User: I have a nanobody aimed at a VRR-NUC domain-containing protein from Enterococcus. What is this target, and where does the nanobody sit on it? Residues are numbered sequentially along each chain.
Target: MILEKDVESYFKKQIEKKGAWCPKWESPGTRGVPDRLVFLPEGRITVVEMKRPKGGVVSKSQKKIAEKLRDLGHSVWHCYSKEEADWLINTFEEMGWLQ
Starting nanobody: QVQLVESGGGLVQAGGSLRLSCAASGFTGTIYGEHWYRQAPGKEREWVAAILDANGNIHYADSVKGRFTISRDNAKNTVYLQMNSLKPEDTAVYYCNVDIKDYSGRFNRYWGQGTQVTVSS

Folding the sequences together gives this model.
Amino acid sequence: MILEKDVESYFKKQIEKKGAWCPKWESPGTRGVPDRLVFLPEGRITVVEMKRPKGGVVSKSQKKIAEKLRDLGHSVWHCYSKEEADWLINTFEEMGWLQ
Amino acid sequence: QVQLVESGGGLVQAGGSLRLSCAASGFTGTIYGEHWYRQAPGKEREWVAAILDANGNIHYADSVKGRFTISRDNAKNTVYLQMNSLKPEDTAVYYCNVDIKDYSGRFNRYWGQGTQVTVSS
Repeated sequence: MILEKDVESYFKKQIEKKGAWCPKWESPGTRGVPDRLVFLPEGRITVVEMKRPKGGVVSKSQKKIAEKLRDLGHSVWHCYSKEEADWLINTFEEMGWLQ
Repeated sequence: QVQLVESGGGLVQAGGSLRLSCAASGFTGTIYGEHWYRQAPGKEREWVAAILDANGNIHYADSVKGRFTISRDNAKNTVYLQMNSLKPEDTAVYYCNVDIKDYSGRFNRYWGQGTQVTVSS
């Protein structure tokens, strides 16, 4: 059985091996922020919401925060599995965000 | 039998516009990534633009930002690349590429055969 924490731990481990820093985003007083900030080389920052493979649901507050971030020009990524984590990390590499 | 059909390439004068299309068919699963790459003679293939994941996250290479626009028609499973203000350095074979997540959750990548874009000075 794969839990959200297992996907989150895998993503953090794999992307940090590639030179990123992936701390948890904590925002007291603001509900619905994505789970992880991702600091990438060359001053790039993005955000990733982790979801369990089965039954993972984006809450209303998460949708509201994601909309706000997108309106400001930031991408919000969702990650439901280790396979999606691998896909995301490979995609970041192809775009030149990782080495 | 996944098929990617590219079209819209051709010869255009500098400052002109072209619209590339890439239609995907014959697949099962969900399209997760739609990319354009290009390769000029004697150079390595470079990434140009992408629409990524179910949220439609859009990104461009720095060399094309502000001039190229990627878009998708989900009903037709077609991705477009509108290329404006074309420069001779945009001359290349343009390839579309799609990532498809199958029903088992595995990702598979498929390439088109390419379409030539030539920008004359």

Model: VRR-NUC is a nuclease-family domain, and the sequence here may be only one domain of the protein. Everything we discuss about structure and binding is computed, not measured. The site combines helix residues R70, E83, E84, W87, N90, T91, E94 and M95, strand residues W77 and H78, and loop residues S75, V76 and W97. It therefore offers aromatic and greasy surface next to acidic side chains.

On the nanobody, CDR2 residues L52, D53, N55, N57 and H59 cover the W77 side. CDR3 residues D99, K101, F107 and R109 face the helix carrying E84, W87 and E94, joined by Y32 from CDR1. Framework residues Y37 and W47 reach E94 and M95. Each variant is compared with the working design, which changes only when predicted binding improves.

User: Start with D53T + G105R. What do the old residues touch?

Model: In CDR2, D53 packs against the target's W77 and W87. In CDR3, G105 only grazes E83. Predicted binding is far weaker, so the starting design remains the working design. Neither new residue is placed reliably, so there are no new contacts to interpret. Charge alone doesn't explain the result, since an arginine near E83 could look attractive.

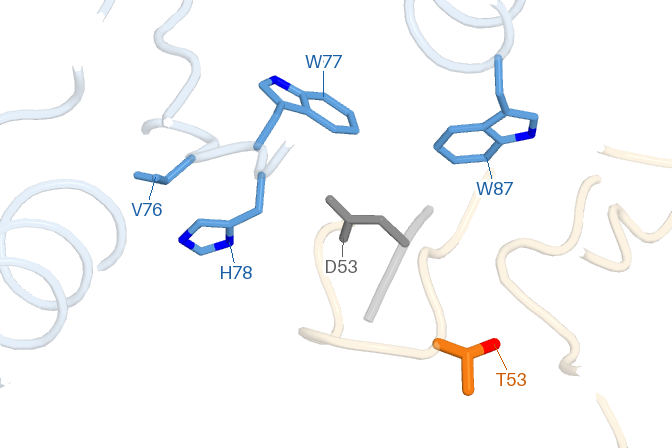
Close-up of D53T laid onto the earlier design's pose, with the old side chain gray, the new one orange and target residues V76, W77, H78 and W87 blue. Each close-up shows one of several predicted models, with close polar atoms joined by dashes; the discussion ignores those that don't recur across predictions.

User: What about K101I + F107Y, both in CDR3?

Model: K101 forms a salt bridge with the target's E84, while F107 packs on E83, E84 and W87. This variant's predicted binding is far weaker, and the working design stands. The model gives no trustworthy position for either replacement. One likely factor is that isoleucine has no charge to offer E84, though the effect of F107Y can't be separated out.

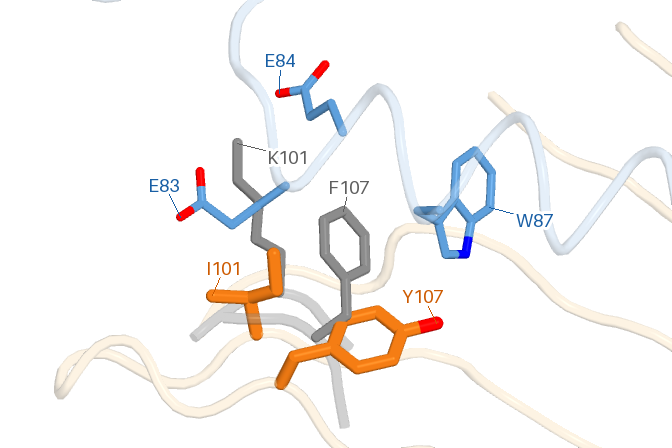
Close-up of K101I and F107Y laid onto the earlier design's pose, with target residues E83, E84 and W87.

User: And D99E + F107V?

Model: D99, in CDR3, hydrogen-bonds to W87 and packs on it; F107 covers E83, E84 and W87. Again the prediction is far weaker binding, and nothing is carried forward. Where the new side chains would settle is unclear. D99E keeps the negative charge, whereas F107V gives up an aromatic ring beside W87, which may be part of the cost.

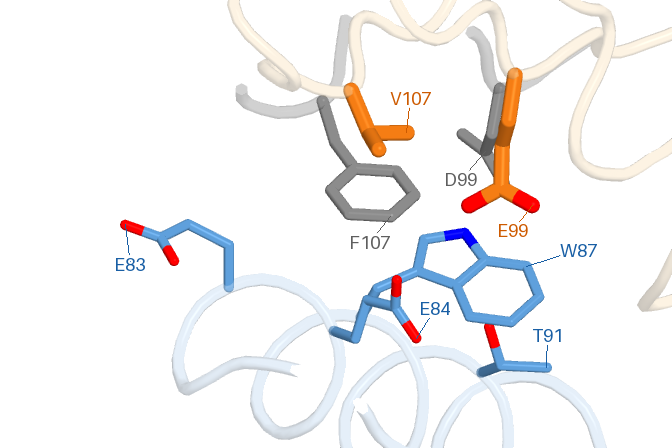
Close-up of D99E and F107V laid onto the earlier design's pose, with target residues E83, E84, W87 and T91.

User: Suppose K101 becomes histidine instead: K101H + G105Q.

Model: The lysine's role is its salt bridge with E84, and G105 makes only slight contact with E83. The swap leaves predicted binding far weaker, so the working design is unchanged. Neither H101 nor Q105 has a dependable modelled position. Histidine is usually mostly neutral near physiological pH, so it may be a poorer partner for acidic E84.

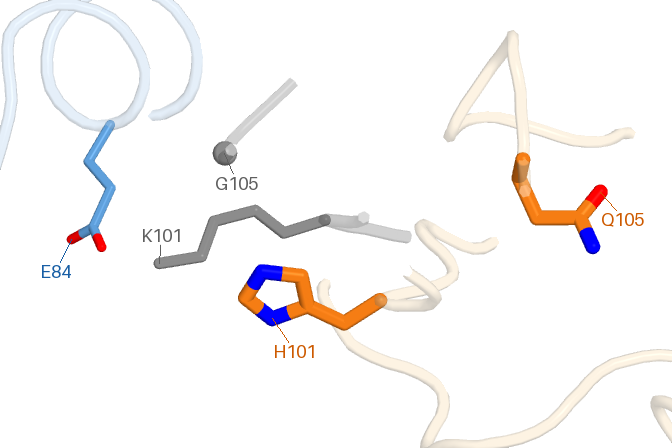
Close-up of K101H and G105Q laid onto the earlier design's pose, with target residue E84.

User: Now L52Y + F107Y, which puts a tyrosine in each of two loops.

Model: L52, in CDR2, packs on W77, W87, T91 and M95, and F107 in CDR3 shares the W87 surface. Predicted binding is far weaker; the working design stays. The new contacts can't be read with confidence. Both mutations add a polar hydroxyl at a largely greasy contact, a plausible but unproven reason.

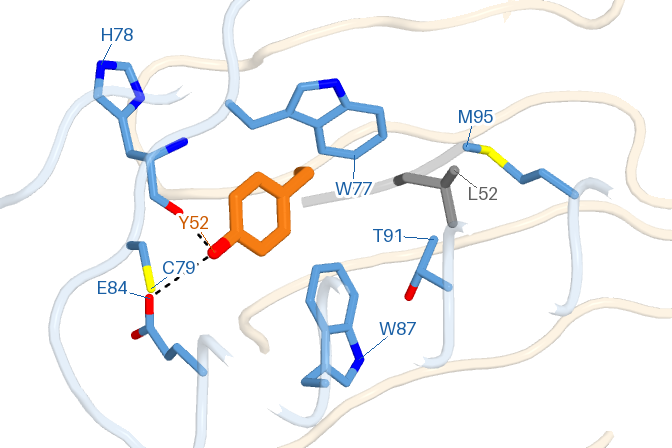
Close-up of L52Y, with target residues W77, H78, C79, E84, W87, T91 and M95.

User: How does N55G + F107R fare?

Model: N55, in CDR2, hydrogen-bonds to R70, H78 and the backbone of V76, and also packs on R70. F107 makes its usual contacts with E83, E84 and W87. The result is far weaker predicted binding, with no change to the working design. The replacements lack a reliable placement, but glycine has no side chain with which to make N55's hydrogen bonds. That loss may contribute, alongside whatever F107R does.

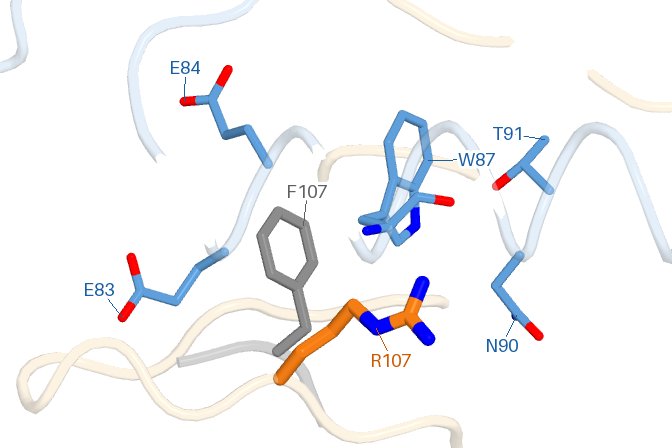
Close-up of F107R laid onto the earlier design's pose, with target residues E83, E84, W87, N90 and T91.

User: Try A54P + N108Y. Do those residues touch the target at all?

Model: Not steadily: A54 in CDR2 and N108 in CDR3 both lack a lasting target contact. Even so, predicted binding is stronger, and both mutations enter the working design. P54 and Y108 make no steady contact either, so the contacts don't explain the gain. Proline does restrict a backbone, but whether that matters here is open, as is each mutation's share.

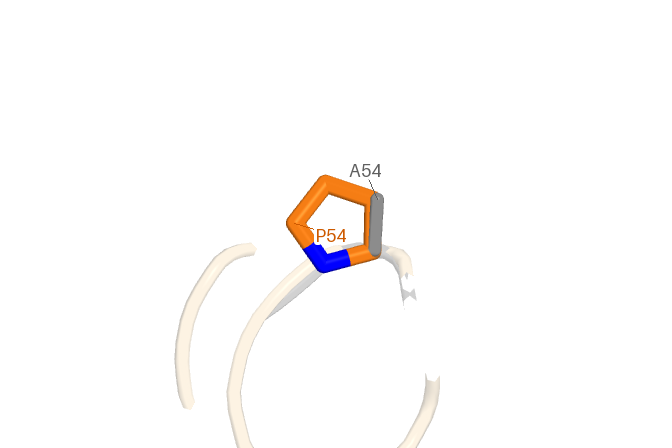
Close-up of A54P, with no target residue near enough to be drawn.

User: From that new working design, what does W47V + F107Y do?

Model: W47 is a framework residue packed on the target's M95, and F107 still covers E83, E84 and W87. The variant has far weaker predicted binding and is dropped. Its new contacts are too uncertain to describe. Valine is much smaller than tryptophan, so reduced cover over M95 is a reasonable suspicion.

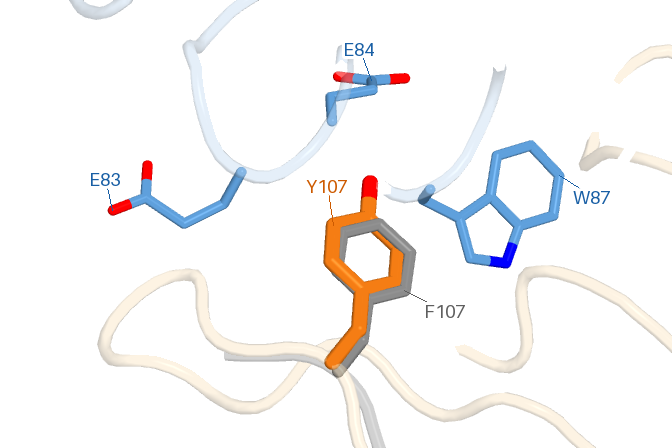
Close-up of F107Y, with target residues E83, E84 and W87.

User: What if N55 gains a charge, in N55D + F107Y?

Model: The asparagine bonds to R70, H78 and V76's backbone, while F107 packs on E83, E84 and W87. Predicted binding is far weaker, and the working design holds. This time the contacts are visible. D55 gains a salt bridge with R70, packs on W77 and H78, and hydrogen-bonds to H78's side chain and backbone, but its bond to V76's backbone is gone. Y107 keeps all of F107's packing partners. Elsewhere, D53 loses W87 and K101 loses its salt bridge with E84, so the new charge pair may not repay the wider losses.

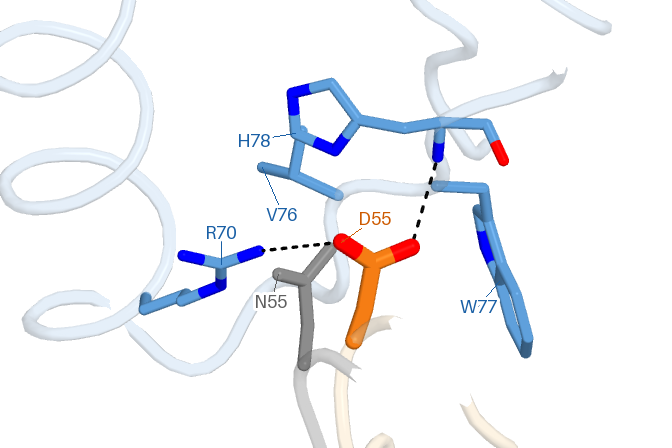
Close-up of N55D, with target residues R70, V76, W77 and H78.

User: Next, L52I + R109I.

Model: L52 touches W77, W87, T91 and M95; R109, in CDR3, forms a salt bridge with E94. Binding is predicted to be far weaker, so neither mutation is kept. I52 retains W77, W87 and T91 but loses M95, and I109 merely brushes N90. An uncharged isoleucine can't replace the salt bridge to E94, which probably hurts.

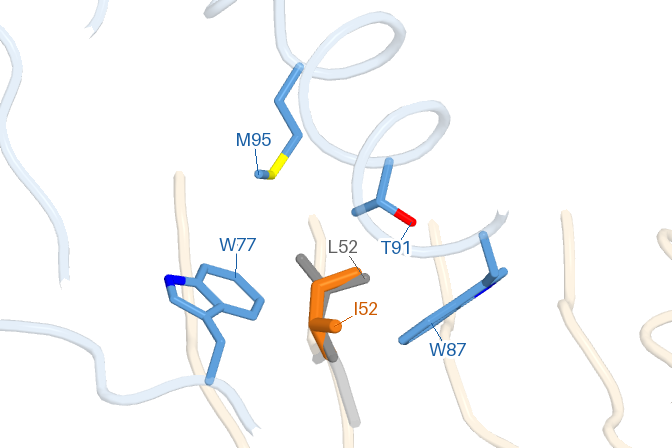
Close-up of L52I, with target residues W77, W87, T91 and M95.

User: And L52W + R109E, with a larger ring at 52 and the opposite charge at 109?

Model: The residues replaced are the same two: L52 on its greasy patch and R109 paired with E94. Predicted binding is far weaker, and the working design stays put. No firm contacts emerge for W52 or E109. An acid at 109 would face the acidic E94, so repulsion is a likely part of the problem.

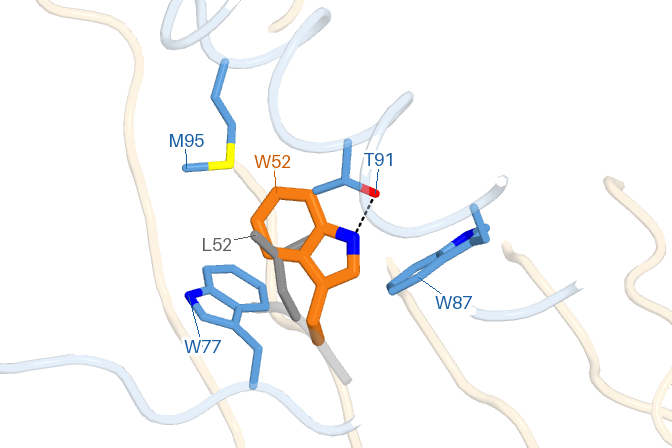
Close-up of L52W, with target residues W77, W87, T91 and M95.

User: Does a gentler pair, L52M + R109N, behave differently?

Model: L52 and R109 start with those same contacts. The outcome is still far weaker predicted binding, and the variant is set aside. M52 keeps all four of L52's packing partners, while N109 has no steady contact and D53 lets go of W87. Losing the positive charge opposite E94 is the clearest candidate cause.

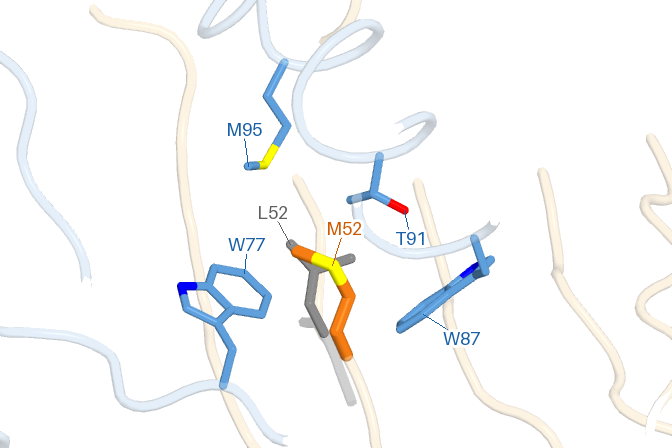
Close-up of L52M, with target residues W77, W87, T91 and M95.

User: Now two tryptophans: Y32W + D53W.

Model: Y32, in CDR1, hydrogen-bonds to E84 and packs on E84 and W87. D53 packs on W87 in the current working design. Predicted binding is stronger, so both mutations are carried forward. W32 packs on W87 but gives up E84, and W53 only skims W87. An extra aromatic near W87 may help, yet the contact list is no richer, so the gain remains partly unexplained.

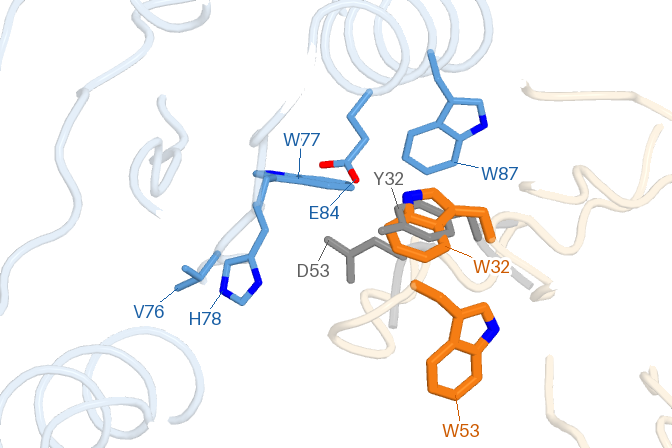
Close-up of Y32W and D53W, with target residues V76, W77, H78, E84 and W87.

User: With those in place, consider L52M + F107L.

Model: L52 packs on W77, W87, T91 and M95, and F107 on E83, E84 and W87. Predicted binding is far weaker, leaving the working design as it is. Neither new side chain is confidently placed. Leucine is greasy but not aromatic, so the missing ring at 107 may matter.

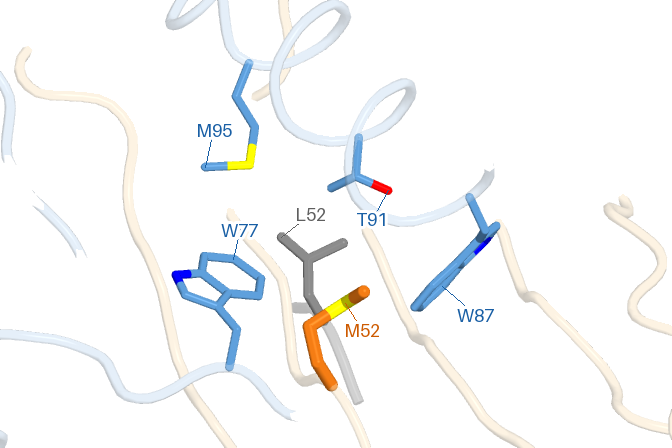
Close-up of L52M, with target residues W77, W87, T91 and M95.

User: What about W47V + R109K, which keeps a positive charge at 109?

Model: W47 packs on M95, and R109 pairs with E94. Predicted binding is far weaker, and the variant isn't adopted. K109 preserves the salt bridge, but V47 contacts E94 instead of M95. Nearby, H59 loses its hydrogen bond to S75 and its packing on W77. The smaller residue at 47 is the likelier culprit, though K109 isn't cleared.

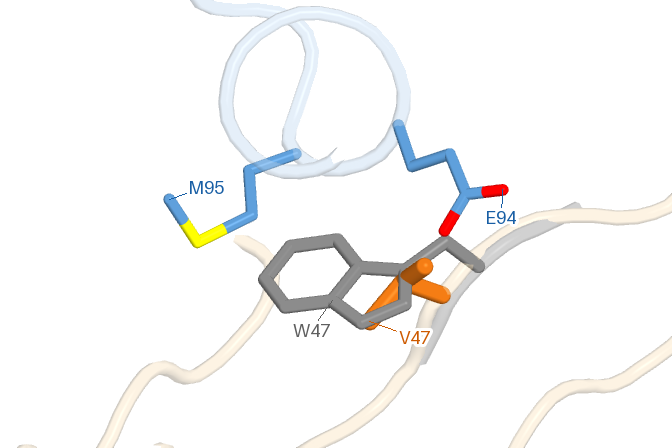
Close-up of W47V, with target residues E94 and M95.

User: And D99Y + G105S?

Model: D99 hydrogen-bonds to W87 and packs on it; G105 sits at the edge of E83. Predicted binding is about the same, so the working design is retained. Y99 packs on W87 and E94 and hydrogen-bonds to N90 and E94, while S105 still just grazes E83. Tyrosine seems to exchange one set of contacts for another without a net gain.

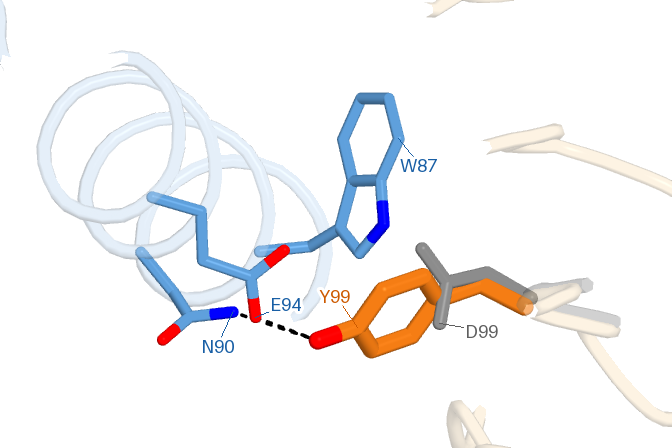
Close-up of D99Y, with target residues W87, N90 and E94.

User: Which design comes out on top, and how does it compare with the start?

Model: The best is the working design carrying Y32W, D53W, A54P and N108Y. Its predicted binding is far stronger than the start's, and its modelled interface is confident.
Final nanobody: QVQLVESGGGLVQAGGSLRLSCAASGFTGTIWGEHWYRQAPGKEREWVAAILWPNGNIHYADSVKGRFTISRDNAKNTVYLQMNSLKPEDTAVYYCNVDIKDYSGRFYRYWGQGTQVTVSS

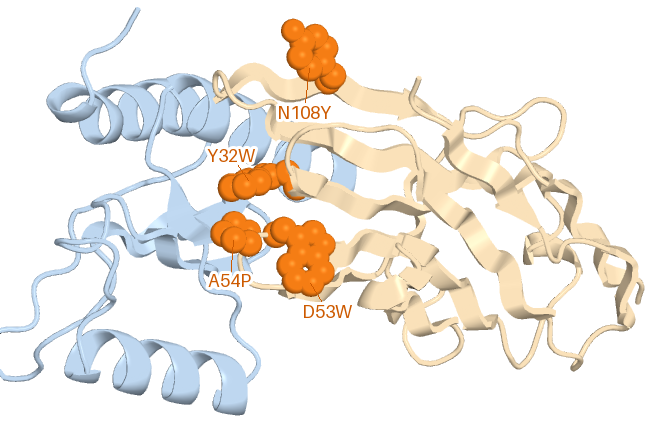
The whole final complex, with the target pale blue, the nanobody pale orange and the side chains that differ from the start shown as orange spheres.

User: So what does this target want from a binder?

Model: The predictions favor greasy and aromatic cover over W77, W87 and M95, framed by positive charges facing E84 and E94. Every variant pairs two mutations, so these lessons describe positions under suspicion, not proven single effects.

At 107, keep phenylalanine: Y, V, R and L all appear only in far weaker variants, even though Y107 can preserve the packing. At 52, keep leucine, since I, M, W and Y fare no better, and M52 can hold the same contacts. W47 deserves its bulk over M95.

For charge, K101 suits E84 and R109 suits E94. Avoid neutral or acidic replacements at 109; even lysine, which keeps the salt bridge, comes without a success. At 55, asparagine's bond to V76's backbone persists in the final design, and neither glycine nor aspartate is a promising substitute.

Other positions look more tolerant. Tryptophans at 32 and 53 are favored as a pair, and D99 can become tyrosine alongside G105S with little predicted change. Finally, A54P + N108Y shows that residues without steady target contacts can still matter, so don't judge a mutation by its contacts alone.